# Designing an antibody against a PC4 domain protein

Exposed strands that mix hydrophobic and charged residues pose a chemical problem: a binder must cover the greasy side chains while leaving charges and backbone groups with water or another polar partner. The target here, a transcriptional coactivator p15 (PC4) C-terminal domain-containing protein from Bacillota, presented such a site, with isoleucines set among glutamates and lysines and flanked by polar loops. All structures and effects on binding came from computation, so they are plausible estimates rather than measurements.

Target sequence: MAEIKYEIIEKIAVLSEKGNWTKEFNKVSWNNRPAKFDLRDWNHEEGKMGKGVTLSDEEARILKEALDKTL

Starting antibody variable domains: VH: QVQLVQSGAEVKKPGSSVKVSCKASGGTSSINVIHWVRQAPGQGLEWMGIILIGSGEPYYNQRFKGRVTITADESTSTAYMELSSLRSEDTAVYYCARHKVVTYGGQILDVWGQGTLVTVSS VL: DIVMTQTPLSLSVTPGQPASISCRSSQSLVKKGLWTNLHWYLQKPGQSPQLLIYEVSKRFSGVPDRFSGSGSGTDFTLKISRVEAEDVGVYYCMQFRNLQATFGQGTKLEIK

Modelled complex:
């Protein structure tokens, strides 16, 4: 059975922690595809990935501008 | 135990190209990211680029843009670095190194190849 | 585009004495919530580089506790509390950010 392949290429930030789960912002290659920004929950002790979204470079740039304007 | 084994030393003429290989062995398919670093005689380490073996996507030091091509063959766990239009200042030892993400840390180069001496001379 | 500047470029130390090596980045490497990818490597004579310190201050497996790292912002330091003959070589700091890496120029450590 094929599994989802991923490779965290660059760990960038830990945004928050709750118990054994962290919300992280990373660069990740999914299924041997070029690395993208990835905002996702992780469980370090169990090696599990949680829900998250990928962002292209352009999407991340737009998000940065939106956050700068709102925060 | 993971090892990175590089191809042997080469002597090249100016204007030619060289392709150095770096094969991962003794480990698992978890060797997915490789850096290339060179060192001219008596000089420091110079980062050349990184490749994601699975996607084949390289990222280059802009200083080498246009002259370096980094590729990979996932089926053999081998990365390649090709440098074209060679000059005498390209004489150096060329290293590959494994990129590892540490669970509670950042990204390190924990395993290095033995180095490949490339000599560019008339 | 981050430039790493090491000082001194060489130093000569009497065995048993401390040594200190500085590394300065052209941009801050430390921000709240971000990992600080500042690492130290040692290249012993005739060998490939080897990792000593990662994430500013964490010793890699097998590295003696006489090696320590510290720093914040743009200024980082590697210290050897008591230099031994096996410590000779060239020390490099390195940063990694946005899929780009930069090494300092290196600091050659010699024994008097």
């Amino acid at each position: 059975m094929a599994e989802i392949k991923y490779e965290i290429i660059e760990k960038i930030a830990v945004l928050s922690e709750k118990g054994n789960w962290t919300k992280e912002f990373n660069k990740v290659s999914w299924n041997n595809r070029p690395a993208k920004f990835d905002l996702r929950d992780w469980n370090h002790e169990e090696g599990k990935m949680g829900k998250g979204v990928t962002l292209s470079d352009e999407e991340a740039r737009i998000l940065k501008e939106a956050l700068d304007k709102t925060l | 135990q993971v090892q990175l084994v590089q191809s042997g030393a080469e002597v090249k003429k100016p204007g030619s190209s060289v392709k150095v290989s770096c094969k991962a062995s003794g480990g698992t398919s978890s060797i997915n990211v490789i850096h290339w670093v060179r060192q001219a005689p008596g000089q420091g380490l110079e980062w050349m680029g990184i490749i994601l073996i699975g996607s084949g996507e390289p990222y280059y030091n802009q200083r080498f843009k246009g002259r370096v091509t980094i590729t990979a063959d996932e089926s053999t766990s081998t990365a390649y670095m090709e440098l074209s239009s060679l000059r005498s200042e390209d004489t150096a030892v060329y290293y590959c190194a494994r990129h590892k993400v540490v669970t509670y840390g950042g990204q390190i180069l924990d395993v290095w190849g033995q180095g490949t001496l490339v000599t560019v001379s008339s | 585009d981050i430039v790493m500047t090491q000082t001194p470029l060489s130093l000569s130390v009497t065995p048993g004495q401390p040594a200190s090596i500085s590394c300065r980045s052209s941009q801050s490497l430390v921000k709240k919530g971000l990992w600080t990818n500042l690492h130290w490597y040692l290249q012993k004579p005739g060998q490939s580089p080897q990792l000593l310190i990662y994430e500013v201050s964490k010793r890699f497996s097998g590295v003696p506790d006489r090696f320590s790292g510290s720093g914040s912002g743009t200024d980082f330091t590697l210290k050897i509390s008591r230099v031994e003959a096996e410590d000779v070589g060239v020390y490099y700091c390195m940063q990694f950010r946005n899929l780009q890496a930069t090494f300092g120029q290196g600091t050659k450590l010699e024994i008097k």

Residues are numbered sequentially along each chain, and antibody residues are marked heavy or light. Each trial was compared with the parent, the best design up to that point.

Trial 1. Changing heavy glycine 54 to asparagine and heavy glutamine 107 to arginine was expected to weaken binding. In the parent, heavy Gly54 in CDR-H2 only grazed target Asn32, while heavy Gln107 in CDR-H3 lay against target Glu10 and hydrogen-bonded to the Lys11 backbone. The variant could not be placed reliably, so loss of that bond was only a possible cause.

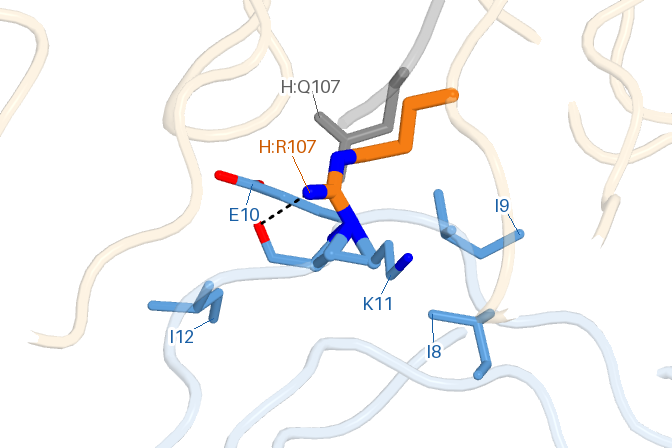
Heavy glutamine 107 to arginine near target Glu10 and Lys11, with the old side chain gray, the new one orange and target residues blue. Dashes in these pictures mark polar contacts in a single prediction; the discussion ignores those that don't recur across predictions.

Trial 2. The predicted effect of heavy serine 55 to tyrosine with heavy glutamate 57 to phenylalanine was a reduction in binding. Both original CDR-H2 residues rested on target Pro34, and the serine also met Arg33. Aromatic rings may have been too bulky beside this loop, but no dependable structure showed where they went.

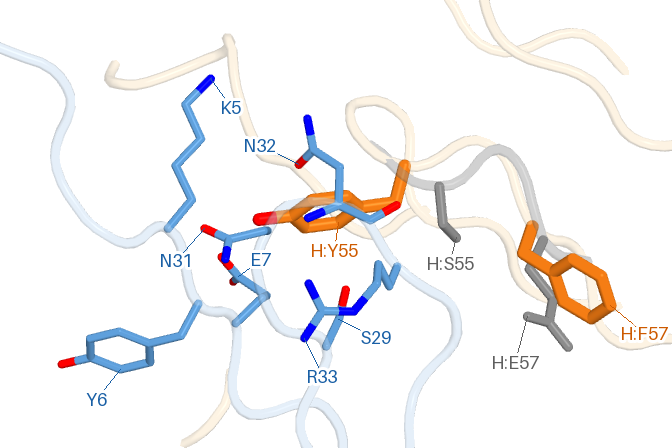
Heavy serine 55 to tyrosine and glutamate 57 to phenylalanine, overlaid on the parent's pose near target Glu7, Ser29, Asn32 and Arg33.

Trial 3. Pairing heavy serine 55 to tyrosine with heavy tyrosine 104 to valine severely compromised predicted affinity. Heavy Tyr104 in CDR-H3 had only brushed target Glu45, and the variant's binding geometry was uncertain. Those contacts did not explain why this pair cost more than the previous one.

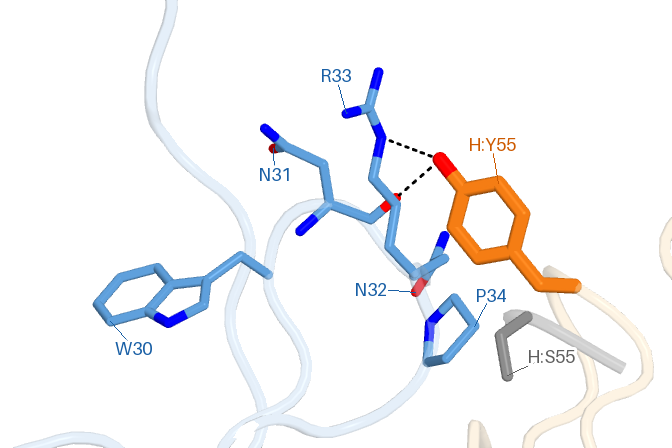
Heavy serine 55 to tyrosine beside target Asn32, Arg33 and Pro34.

Trial 4. Light glycine 33 to leucine, together with light leucine 99 to phenylalanine, was expected to weaken binding. Light Gly33 in CDR-L1 had bonded backbone to backbone with target Val14. Light Leu99 in CDR-L3 had touched target Ile9 and offered its backbone to Glu10. Larger side chains might have disturbed these hydrogen bonds, though the new contacts could not be assigned.

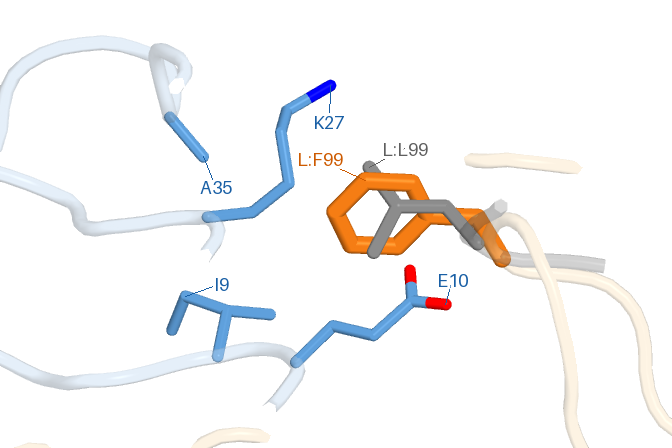
Light leucine 99 to phenylalanine near target Ile9, Glu10 and Lys27.

Trial 5. Judged against the parent, the computed effect of heavy valine 33 to tyrosine was weaker binding. This CDR-H1 valine sat just within reach of target Glu7 and Ile9. The variant gave no trustworthy placement, but the result suggested that a loose contact need not mean room for a ring.

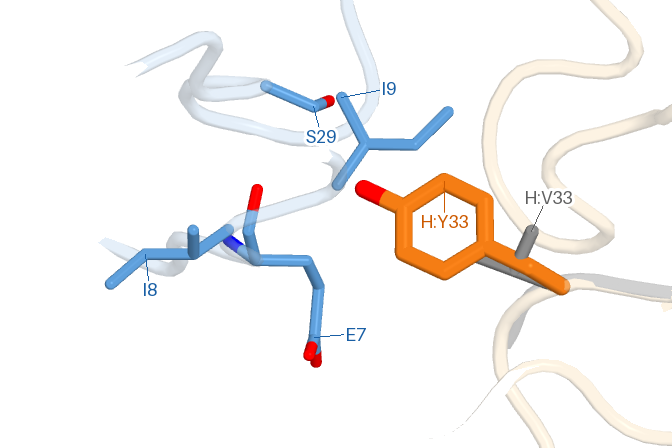
Heavy valine 33 to tyrosine beside target Glu7 and Ile9.

Trial 6. Heavy leucine 52 to tryptophan with light leucine 99 to lysine sharply lowered modelled affinity. Both leucines had leaned on target Ile9. Crowding that isoleucine from one chain while bringing a charge toward it from the other could have been costly, although the resulting complex was too uncertain to tell.

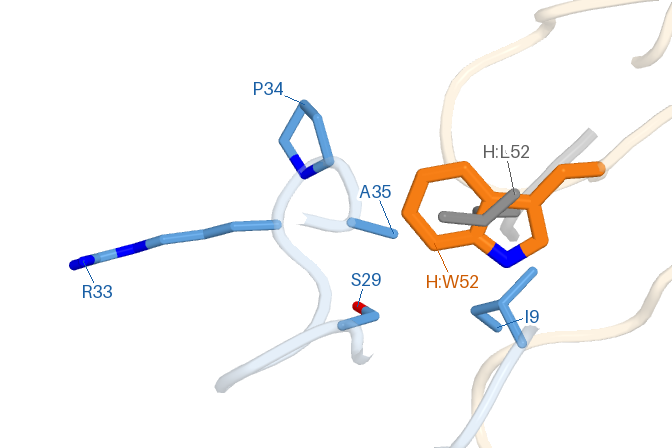
Heavy leucine 52 to tryptophan near target Ile9, Ser29 and Ala35.

Trial 7. Changing heavy valine 101 to phenylalanine and light leucine 34 to isoleucine was expected to reduce binding. Heavy Val101 had fitted against target Ile8 and Lys11, and light Leu34 against target Ile12 and Ala13. Both positions stayed hydrophobic, which pointed to shape as the difficulty, with no reliable geometry to confirm it.

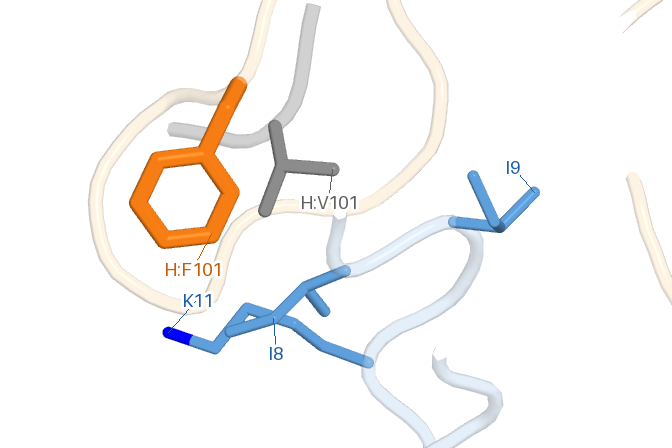
Heavy valine 101 to phenylalanine, overlaid on the parent's pose by target Ile8, Ile9 and Lys11.

Trial 8. The effect of heavy serine 55 to lysine with heavy threonine 103 to glutamine was a predicted drop in binding. The lysine introduced a positive charge where serine had met target Arg33, and the backbone of heavy Thr103 had bonded to target Lys11. The new arrangement remained unresolved. Every larger residue tried at heavy position 55 had fared poorly, but always alongside another substitution.

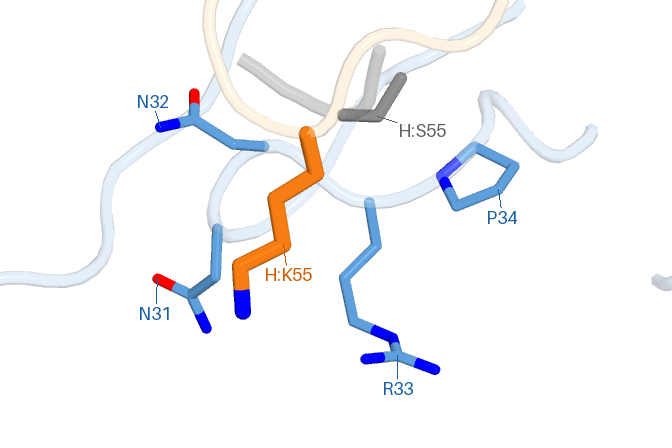
Heavy serine 55 to lysine near target Asn32, Arg33 and Pro34.

Trial 9. The heavy leucine 52 to asparagine substitution boosted predicted affinity for the target. Asparagine, similar in size to leucine, kept the contact with target Ile9 and added a hydrogen bond to Ser29, so it probably suited this boundary between greasy and polar surface. Nearby, heavy Val33 settled against target Glu7, the heavy Gly54 backbone bonded to target Asn32, and heavy Ser55 traded target Arg33 and Pro34 for Asn32. This variant became the parent.

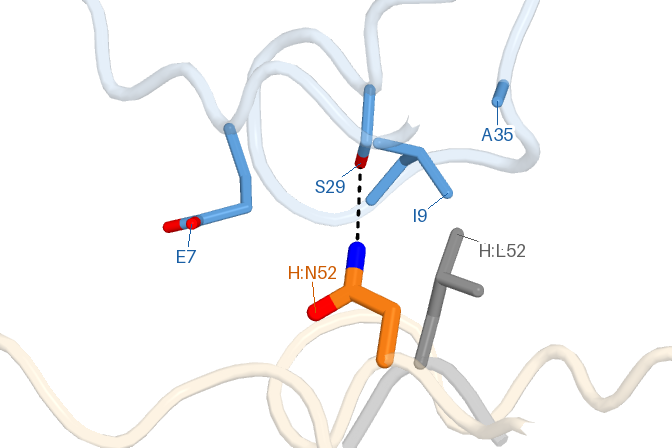
Heavy leucine 52 to asparagine beside target Ile9 and Ser29.

Trial 10. Heavy glycine 106 to histidine with light leucine 99 to tryptophan was expected to weaken binding greatly. Heavy Gly106 had skimmed target Lys11, while light Leu99 lay against target Ile9 and Glu10. Both replacements added bulk, making crowding plausible, but the variant found no convincing position on the target.

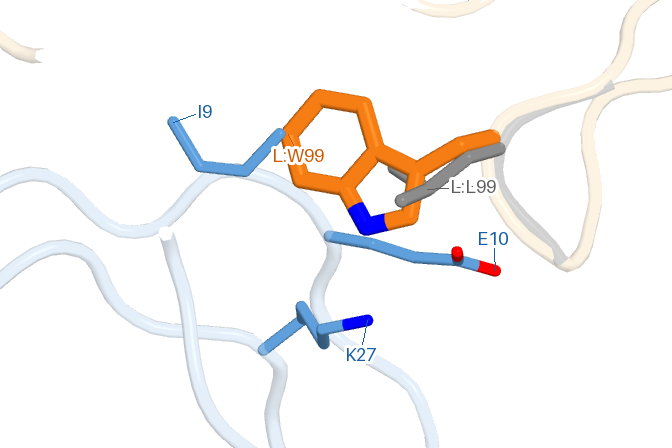
Light leucine 99 to tryptophan, overlaid on the parent's pose near target Ile9, Glu10 and Lys27.

Trial 11. The computed effect of heavy valine 101 to aspartate with light asparagine 98 to lysine was a large reduction in binding. Light Lys98 preserved the backbone bond to target Glu10, whereas heavy Asp101 still met target Lys11 but lost Ile8. Backbone bonds from heavy Gly54 and Thr103 also disappeared, although heavy Gln107 gained a bond to the target Ile8 backbone. Putting a carboxylate at a hydrophobic contact may have cost more than the nearby target lysine could repay.

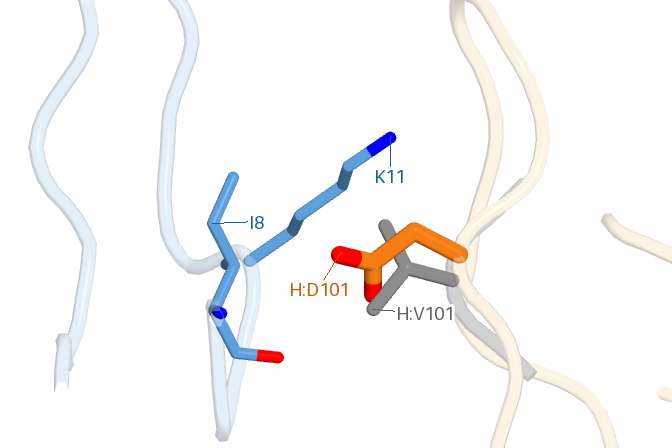
Heavy valine 101 to aspartate beside target Ile8 and Lys11.

Trial 12. Light tryptophan 35 to phenylalanine left modelled affinity about the same. The smaller ring still covered target Lys11, Ile12 and Val14 and also reached Ala13, while the backbone bond to Ile12 survived. Contacts elsewhere were both gained and lost. Either aromatic residue appeared adequate, and the parent kept its tryptophan.

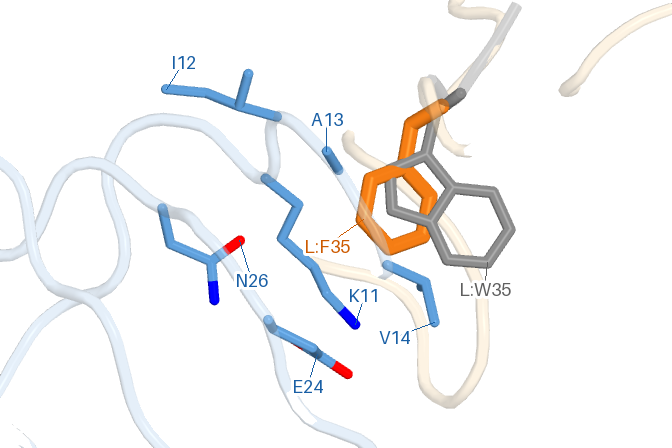
Light tryptophan 35 to phenylalanine near target Lys11, Ile12, Ala13 and Val14.

Trial 13. Changing heavy asparagine 32 to lysine and heavy tyrosine 59 to tryptophan was expected to improve binding. Heavy Lys32 stayed against target Glu7 with a complementary charge, but lost the asparagine's hydrogen bond. Heavy Tyr59 had scarcely reached target Lys27 and Ala35, whereas the broader tryptophan covered Ile9 and Ala35, and light Leu99 shifted from target Ile9 to Lys27. Better hydrophobic burial may have helped, though neither substitution was tested alone. Both were carried forward.

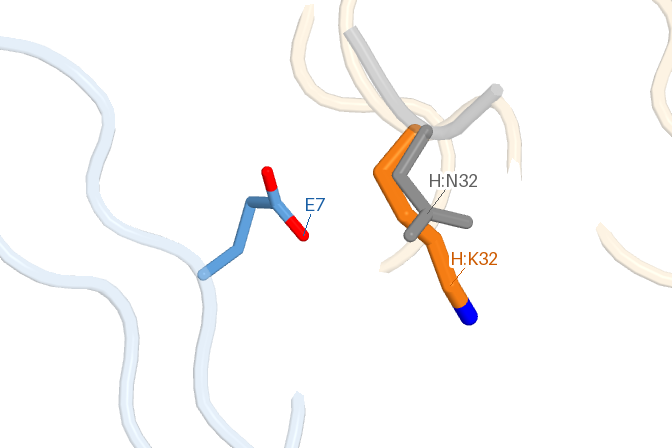
Heavy asparagine 32 to lysine beside target Glu7.

Trial 14. Against the new parent, the predicted effect of heavy glycine 106 to arginine was a reduction in binding. Like glycine, arginine made only glancing contact with target Lys11. Heavy Thr103 lost touch with target His44 while other contacts formed, so the contacts gave no clear explanation. The loop may have needed glycine's flexibility, which would also fit the histidine result in trial 10.

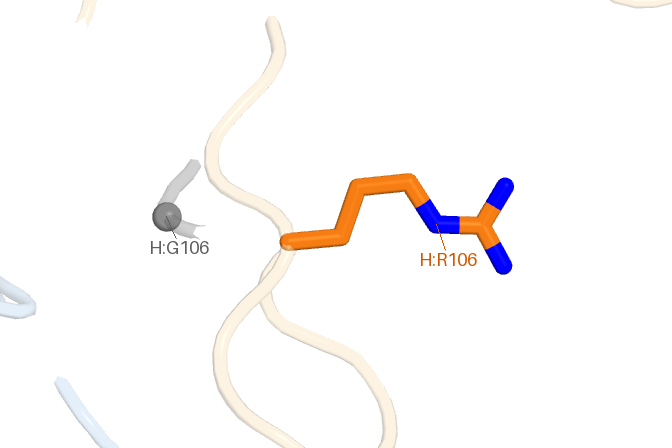
Heavy glycine 106 to arginine, with the parent overlaid on the variant's pose.

Trial 15. Heavy lysine 32 to isoleucine with heavy asparagine 52 to aspartate strongly compromised computed affinity. The pair removed a positive charge beside target Glu7 and put a negative one where asparagine had met target Ile9 and Ser29. That shift plausibly suited the acidic strand poorly, although no credible bound structure emerged.

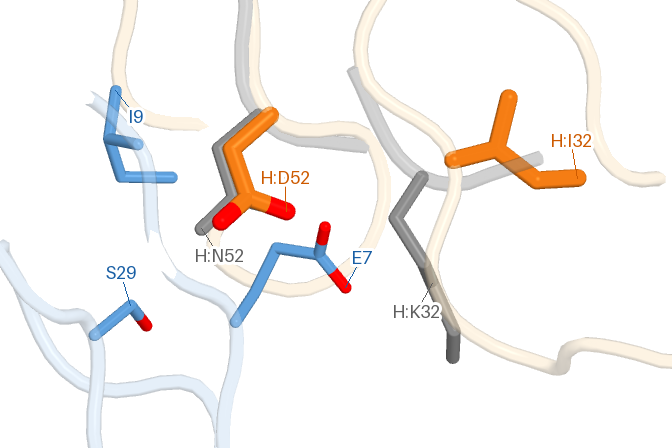
Heavy lysine 32 to isoleucine and asparagine 52 to aspartate, overlaid on the parent's pose near target Glu7, Ile9 and Ser29.

Trial 16. Heavy tyrosine 104 to arginine with light leucine 34 to phenylalanine was expected to improve binding. In the parent, heavy Tyr104 rested on target His44, whereas arginine formed a salt bridge with Glu45. Light Leu34 had by now only a marginal hold on target Ile12 and Ala13, and phenylalanine lay against both. Charge pairing, fuller packing or both could have accounted for the gain, and the pair was kept.

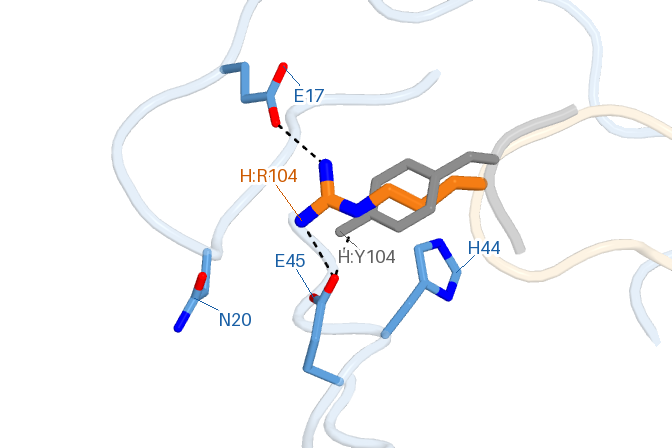
Heavy tyrosine 104 to arginine near target His44 and Glu45.

The trial 16 variant was the best overall, carrying heavy Lys32, Asn52, Trp59 and Arg104 and light Phe34. Its predicted binding ranked far above that of the start, and its interface was modelled with confidence.

Final sequences: VH: QVQLVQSGAEVKKPGSSVKVSCKASGGTSSIKVIHWVRQAPGQGLEWMGIINIGSGEPWYNQRFKGRVTITADESTSTAYMELSSLRSEDTAVYYCARHKVVTRGGQILDVWGQGTLVTVSS VL: DIVMTQTPLSLSVTPGQPASISCRSSQSLVKKGFWTNLHWYLQKPGQSPQLLIYEVSKRFSGVPDRFSGSGSGTDFTLKISRVEAEDVGVYYCMQFRNLQATFGQGTKLEIK

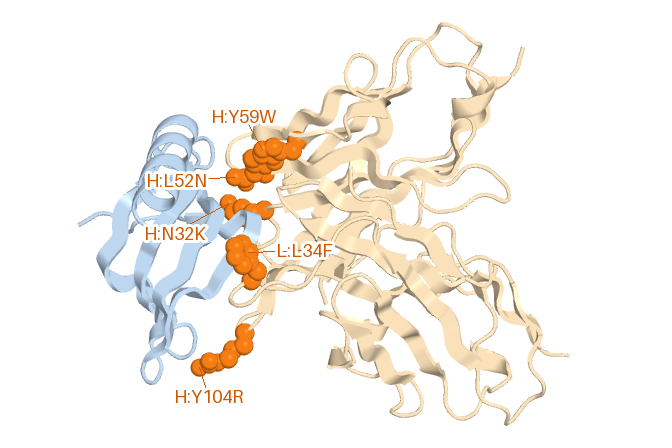
The whole final complex, with the target pale blue, the antibody pale orange and side chains that differ from the start as orange spheres.

Taken together, the predictions favored a binder that followed the target strand from Glu7 to Val14 with hydrogen bonds. Heavy His99 and Gln107 and light Gly33 and Trp35 bonded to its backbone, while the CDR-H3 backbone engaged target Lys11 and the CDR-L3 backbone engaged target Glu10. Around this core they favored compact valines at heavy 33 and 101, a small neutral amide at heavy 52, and aromatic rings at heavy 59 and light 34 and 35. Positive side chains appeared to suit heavy 32 and 104, facing target Glu7 and Glu45. Of the retained substitutions, only heavy Asn52 was tested alone.

The predictions disfavored tyrosine at heavy 33 and replacing glycine at heavy 106. Paired substitutions also argued, less directly, against extra bulk at heavy 52, 55 and 101 or light 99, and against negative charge at heavy 52 or 101, beside the target's isoleucines.